Engineer: The target is a bacterial addiction module antidote protein of the HigA family: MARKSEYPVTRNPKVAPTHPGEILREDVLPALGLSVQETARALRVSRQTLHRILAGTMGVSPEMAVRLGKFCGNGPGLWLRMQGVHDLWHAEQRMRDEVKHIPTRAA

The starting design is a 72-residue minibinder: MSLVERLKEKIEKGEDVTEEAEEIYKDRPKILGEIEELYKVLKKNKEKVKKNPSLMFAYLLFKHLLRKFYGL

Predicted structure:
């Protein structure tokens, strides 16, 4: 159970955050009835770029967040935040031991 | 008014919920039961969801989160 002094803004460490590409692949594209090819054309990106995002091997850049935000109609913010939360969680896992050596310099 | 109550009201009015969905995405482990309730509200408002991209994305996001956490 999380304590007040432990990573209060950190999500549940047992559950990896969803990569935004996963939501696109599993939920958005099926709901819209769109193929990867149709989606890549609409987003004005290569199919290869879109495949990498859907696979979670390429992150959603700010530019891609703008494209997705317009395409899906929900603006760029949530796309970029999902990517940021995903990346932060993974960085925290990689740095778990290193963080222990970094002091908190609060007054 | 709680985030969940505000979201229910906005969903029923067909209003933009982007900021609320972002907050839920950040804190979803703490409010997972409430995500299920909001998902049911979105399902009851399908016509508004179809017409509003913010509601459509919230619907798909909550569906995904429930599937990932509960295997639904």
């Amino acid at each position: 159970m999380a304590r007040k002094s432990e990573y209060p803004v950190t999500r549940n460490p047992k559950v990896a955050p969803t990569h935004p590409g996963e939501i696109l692949r599993e939920d958005v594209l099926p709901a819209l009835g769109l193929s990867v090819q149709e989606t890549a054309r609409a987003l004005r990106v290569s199919r290869q770029t879109l495949h990498r995002i859907l696979a979670g091997t390429m992150g959603v850049s700010p530019e891609m967040a703008v494209r997705l935000g317009k395409f899906c109609g929900n603006g760029p913010g949530l796309w970029l935040r999902m990517q940021g939360v995903h990346d932060l969680w993974h960085a925290e896992q990689r740095m778990r031991d290193e963080v222990k050596h970094i002091p908190t310099r609060a007054a | 008014m709680s985030l969940v109550e505000r979201l229910k009201e906005k969903i029923e009015k067909g209003e933009d919920v982007t900021e609320e969905a972002e907050e839920i995405y950040k804190d979803r482990p703490k409010i997972l039961g409430e995500i299920e309730e909001l998902y049911k509200v979105l399902k009851k408002n399908k016509e508004k969801v179809k017409k509003n991209p913010s509601l459509m994305f919230a619907y798909l996001l909550f569906k995904h989160l429930l599937r990932k956490f509960y295997g639904l």

Where do they meet?

Analyst: Binder helices 2 and 5 cover a hydrophobic target patch that includes V28, L78, W79 and M82, bordered by the target's acidic E22, E26 and D27 and basic R81. All structures and binding effects here are computed, not measured. Each round is compared with the parent, the best design so far.

Engineer: Does A21R reduce the binder's affinity for the target?

Analyst: Yes, predicted affinity falls. In helix 2, A21 only grazes target L78. The arginine variant has no reliable pose, so contacts cannot explain the loss.

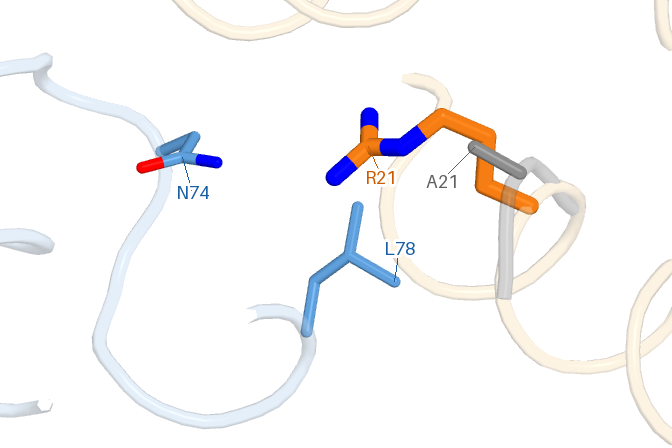
A21R laid onto the parent's pose near target N74 and L78, with the old side chain gray, the new one orange and target residues blue. These views use one predicted model apiece and draw its polar contacts as dashes; the text goes by what most predictions agree on, which may be fewer bonds.

Engineer: What does K26E do to the interaction?

Analyst: It tightens the modelled interaction and becomes the parent. This helix 2 lysine sits near target R81, and glutamate turns a likely repulsion into a salt bridge. Binder E22 and Y25 also gain packing while losing hydrogen bonds to the target backbone.

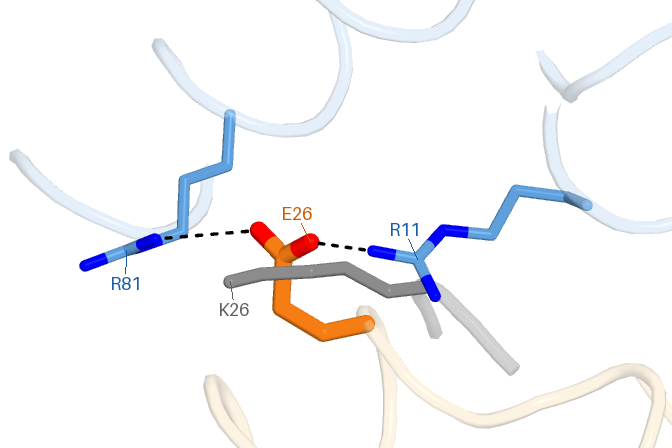
K26E with target R11 and R81.

Engineer: Does A21Q impair binding?

Analyst: No, predicted binding improves, and the swap is kept. Glutamine only brushes target N74 and L78, so the benefit may be indirect: binder T18 now packs against N74, and binder E22 regains its hydrogen bond to the L78 backbone.

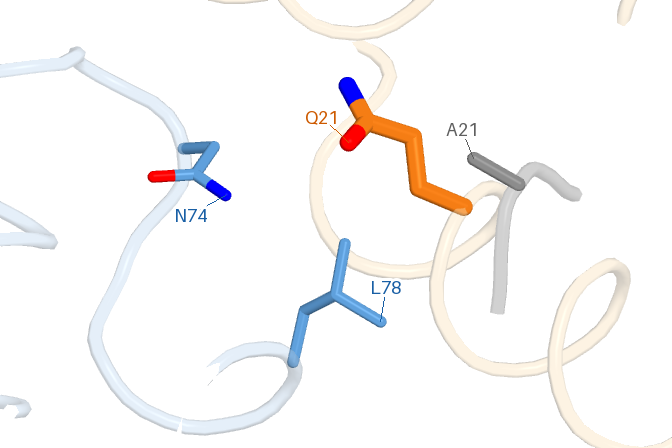
A21Q with target N74 and L78.

Engineer: Does F57H lower affinity?

Analyst: Yes, it is predicted to. From helix 5, F57 nestles among target I23, V28, N74, L78 and W79. Histidine hydrogen-bonds to the target's C72 backbone but gives up I23, L78 and W79, apparently a poor trade in a hydrophobic pocket.

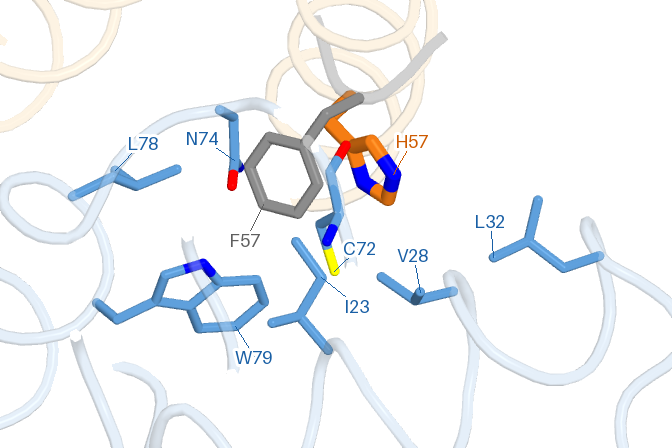
F57H with target I23, V28, C72, N74, L78 and W79.

Engineer: Say what P29V does to the interaction.

Analyst: It loosens the predicted interaction greatly. P29, in helix 2, has no lasting target contact, and the variant cannot be placed with confidence. Proline may support the binder's local shape, but that is conjecture.

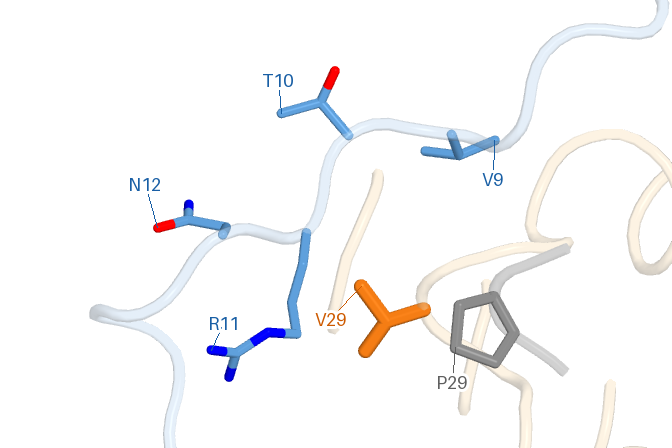
P29V with target V9, T10, R11 and N12.

Engineer: Is binding impaired by P53F?

Analyst: Yes, modelled binding is impaired. In helix 5, P53 skims target C72 and G73, whereas phenylalanine rests against target L32 and C72. The added packing does not explain the decline.

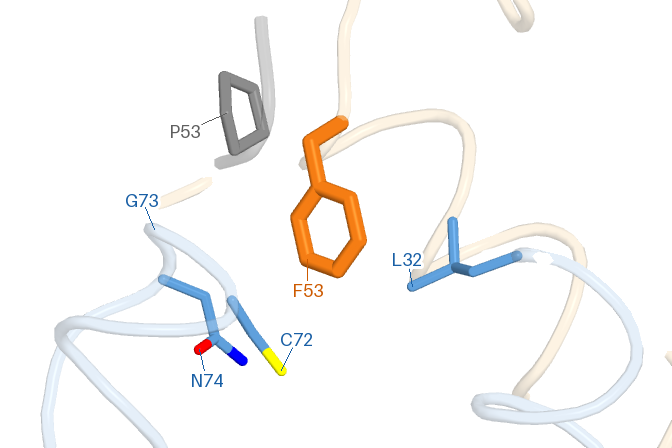
P53F with target L32, C72, G73 and N74.

Engineer: Does F57W reduce affinity?

Analyst: Yes, computed affinity drops sharply. Tryptophan keeps target V28 and N74 but loses I23, L78 and W79. The larger ring probably cannot settle where phenylalanine fits.

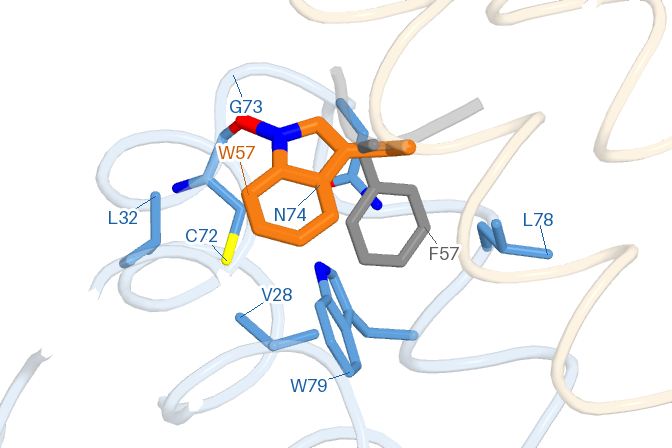
F57W with target V28, N74, L78 and W79.

Engineer: How does H64Y affect the interaction?

Analyst: It is predicted to loosen it. H64, in helix 5, hydrogen-bonds to target T18 and D27. Tyrosine keeps the T18 bond and nearby packing but merely lies against D27, suggesting that histidine's bonding geometry matters.

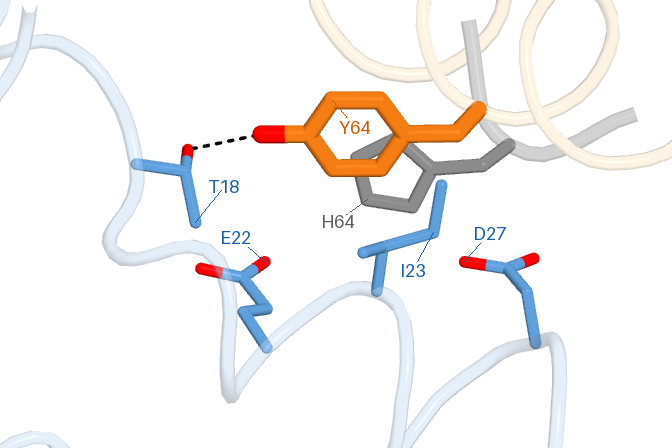
H64Y with target T18, E22, I23 and D27.

Engineer: Do M56F and F69Y together impair binding?

Analyst: No, predicted binding improves, and both helix 5 swaps join the parent. M56 has no stable contact, while F56 covers target A31 and L32. Position 69 grazes target V15 either way. Binder R67 also gains a salt bridge to target E26, and binder K68 reaches V15. This round cannot credit either swap alone.

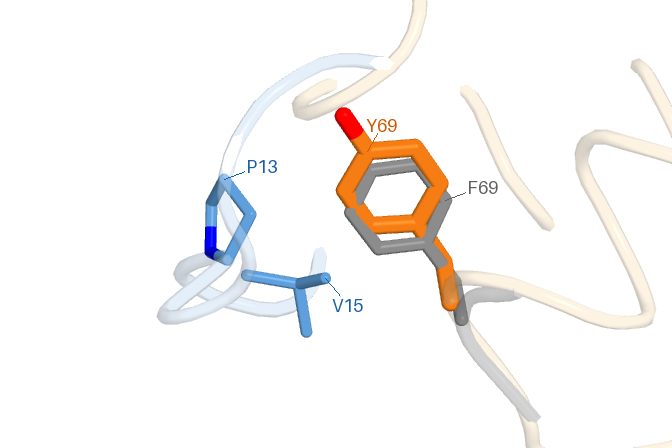
F69Y with target P13 and V15, the old binder laid onto the new pose.

Engineer: Does Y25Q cost affinity?

Analyst: Yes, expected affinity is lower. The helix 2 tyrosine lies across target L78, M82 and V85, while glutamine packs only against R81. That nonpolar surface seems to prefer a broad ring.

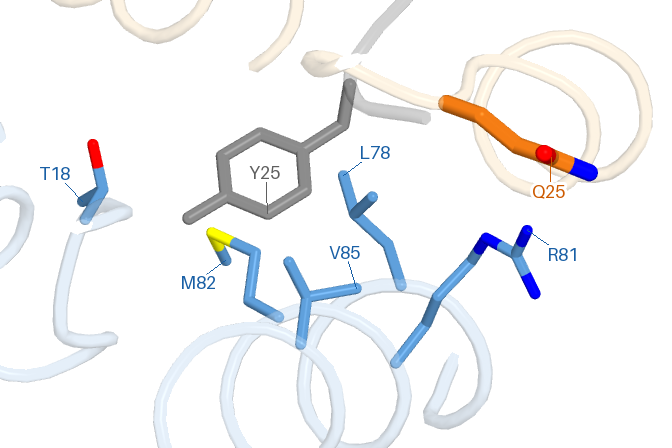
Y25Q with target L78, R81, M82 and V85.

Engineer: What do T18N and E37K together do to the interaction?

Analyst: Nothing notable; the modelled interaction holds, and the parent stays. Binder position 18 meets target N74 with either small polar side chain, and position 37, in helix 3, makes no steady contact with either charge.

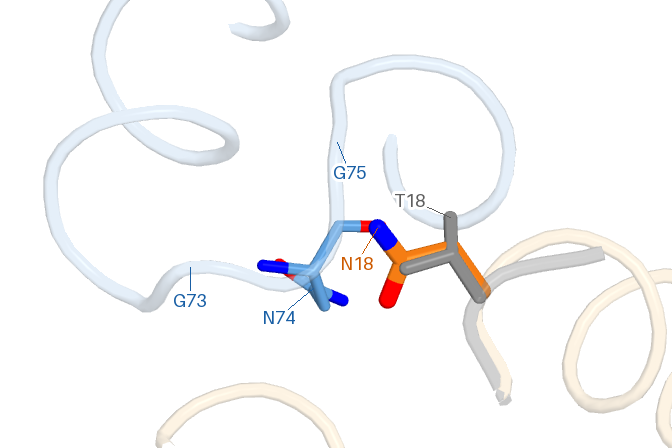
Binder T18N with target G73, N74 and G75.

Engineer: Does R28V impair binding?

Analyst: No, it improves computed binding and is carried forward. The helix 2 arginine brushes target P17 and V85, while valine has no lasting contact. Binder E22 and Y25 now pack against target R81, and E22 adds a backbone hydrogen bond with it, although binder E26 loses its salt bridge. The gain may come from this rearrangement.

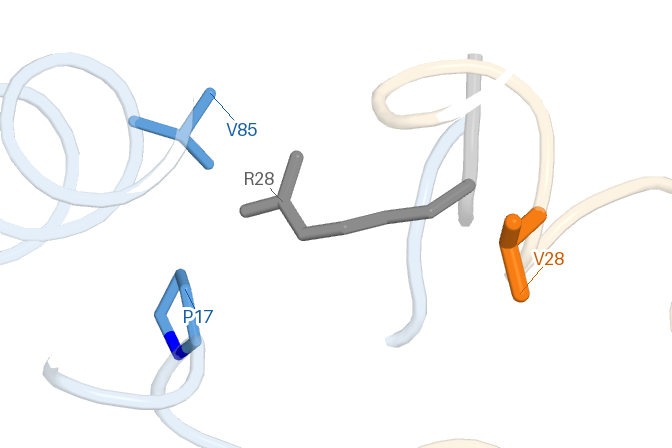
R28V with target P17 and V85.

Engineer: Does F56S reduce affinity?

Analyst: No, predicted affinity is about the same, and the parent keeps F56. Serine gives up the packing against target A31 and L32, so that contact appears dispensable.

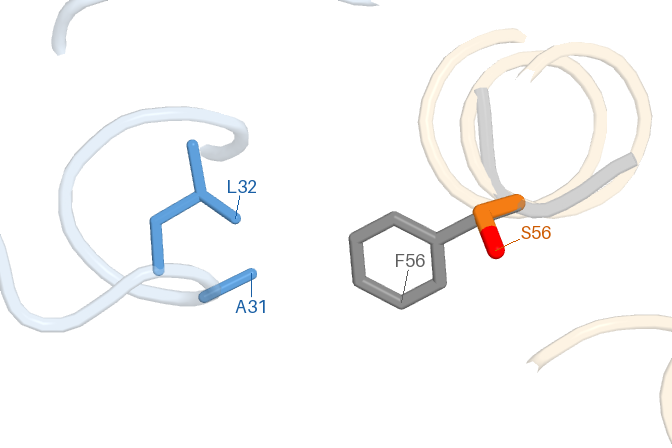
F56S with target A31 and L32.

Engineer: Say what L32V with R67V does to the interaction.

Analyst: The pair loosens the modelled interaction severely. Binder L32, in helix 3, lightly touches target Y7, and R67, in helix 5, forms salt bridges with target E26 and D27. Neither valine holds a contact. Lost charge pairing is a plausible cause, but the swaps are not tested separately.

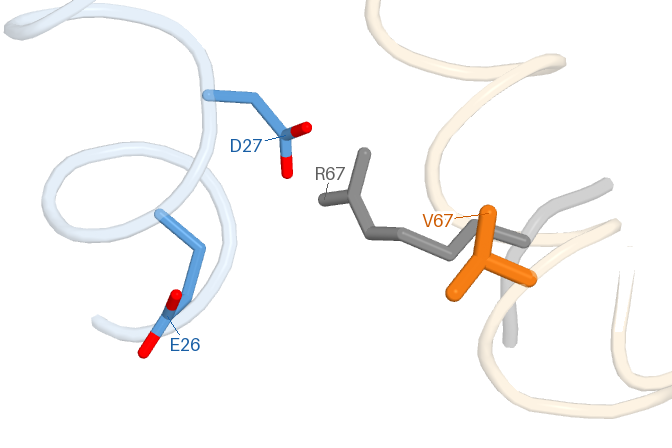
R67V with target E26 and D27.

Engineer: Does F57N impair binding?

Analyst: Yes, predicted binding is far weaker. Asparagine bonds to the target's C72 backbone but abandons I23, V28, L78 and W79. As with histidine, a hydrogen bond seems unable to replace hydrophobic burial.

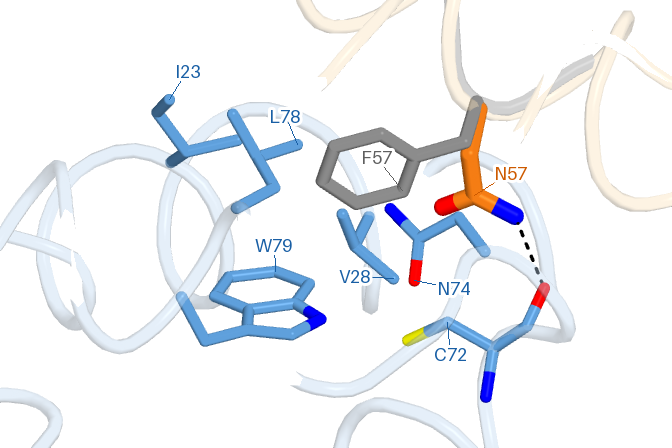
F57N with target I23, V28, C72, N74, L78 and W79.

Engineer: Do P53V and L60R together lower affinity?

Analyst: Yes, computed affinity falls. Valine keeps proline's contact with target G73. Further along helix 5, L60 touches target V28 and A31, and arginine retains only A31. A charge may suit that nonpolar spot poorly, though losing proline could also matter.

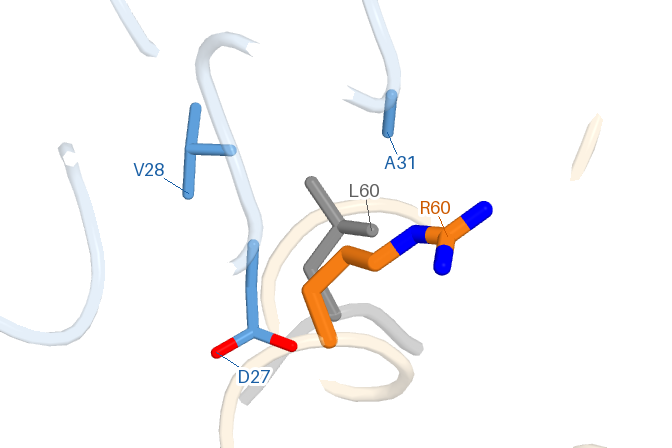
L60R with target D27, V28 and A31.

Engineer: What does K68R do to the interaction?

Analyst: Little; the predicted interaction holds, and the parent keeps lysine. Both helix 5 side chains pair with target E22, lie along target V15, P17 and T18, and bond to the A16 backbone. Arginine's added bond to the P17 backbone brings no clear benefit.

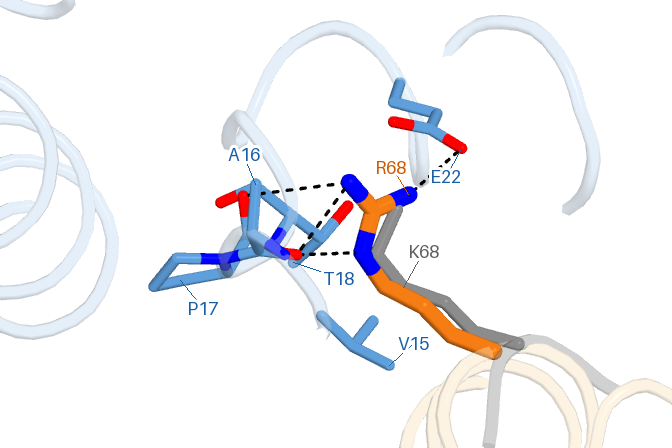
K68R with target V15, A16, P17, T18 and E22.

Engineer: Does P53F impair binding in the current parent?

Analyst: Yes, modelled binding suffers heavily this time. Phenylalanine trades target G73 for L32 and C72, and binder F57 loses target I23. Both rounds with this swap could reflect a bulky ring disturbing how helix 5 sits, or the loss of proline's backbone constraint.

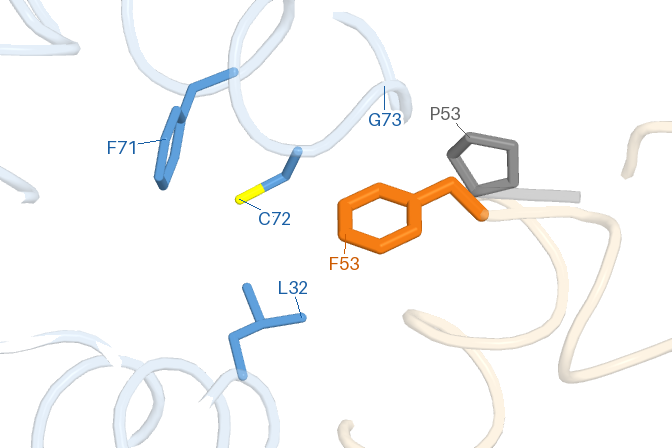
P53F with target L32, F71, C72 and G73.

Engineer: Which design comes out best?

Analyst: The one carrying A21Q, K26E, R28V, M56F and F69Y. It is predicted to bind far better than the start, with a confidently modelled interface: MSLVERLKEKIEKGEDVTEEQEEIYEDVPKILGEIEELYKVLKKNKEKVKKNPSLFFAYLLFKHLLRKYYGL

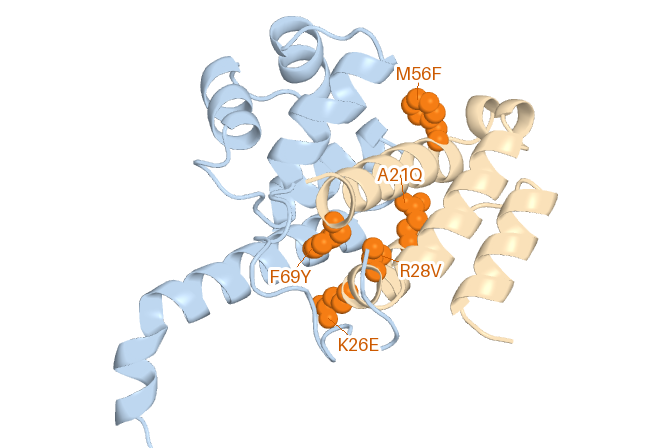
The final complex, with the target pale blue, the binder pale orange and side chains that differ from the start as orange spheres.

Engineer: So what does this target want from a binder?

Analyst: The predictions favor a closely fitted hydrophobic center with complementary polar edges. In helix 5, that means phenylalanine at 57 for the pocket around target I23, V28, L78 and W79, and histidine at 64 to bond with target T18 and D27. Either lysine or arginine at 68 pairs with target E22. Arginine at 67, facing target E26 and D27, and leucine at 60 also look useful, though that evidence comes from paired swaps.

In helix 2, they favor tyrosine at 25 across target L78, M82 and V85, and glutamate over lysine at 26, near target R81. Glutamine at 21 and valine at 28 seem to help indirectly, while position 56 tolerates a small polar residue.

They argue against a larger or more polar side chain at 57, tyrosine at 64, arginine at 21, valine for P29 and phenylalanine for P53. Extra contacts alone do not ensure better predicted binding, and a proline with little contact can still be worth keeping.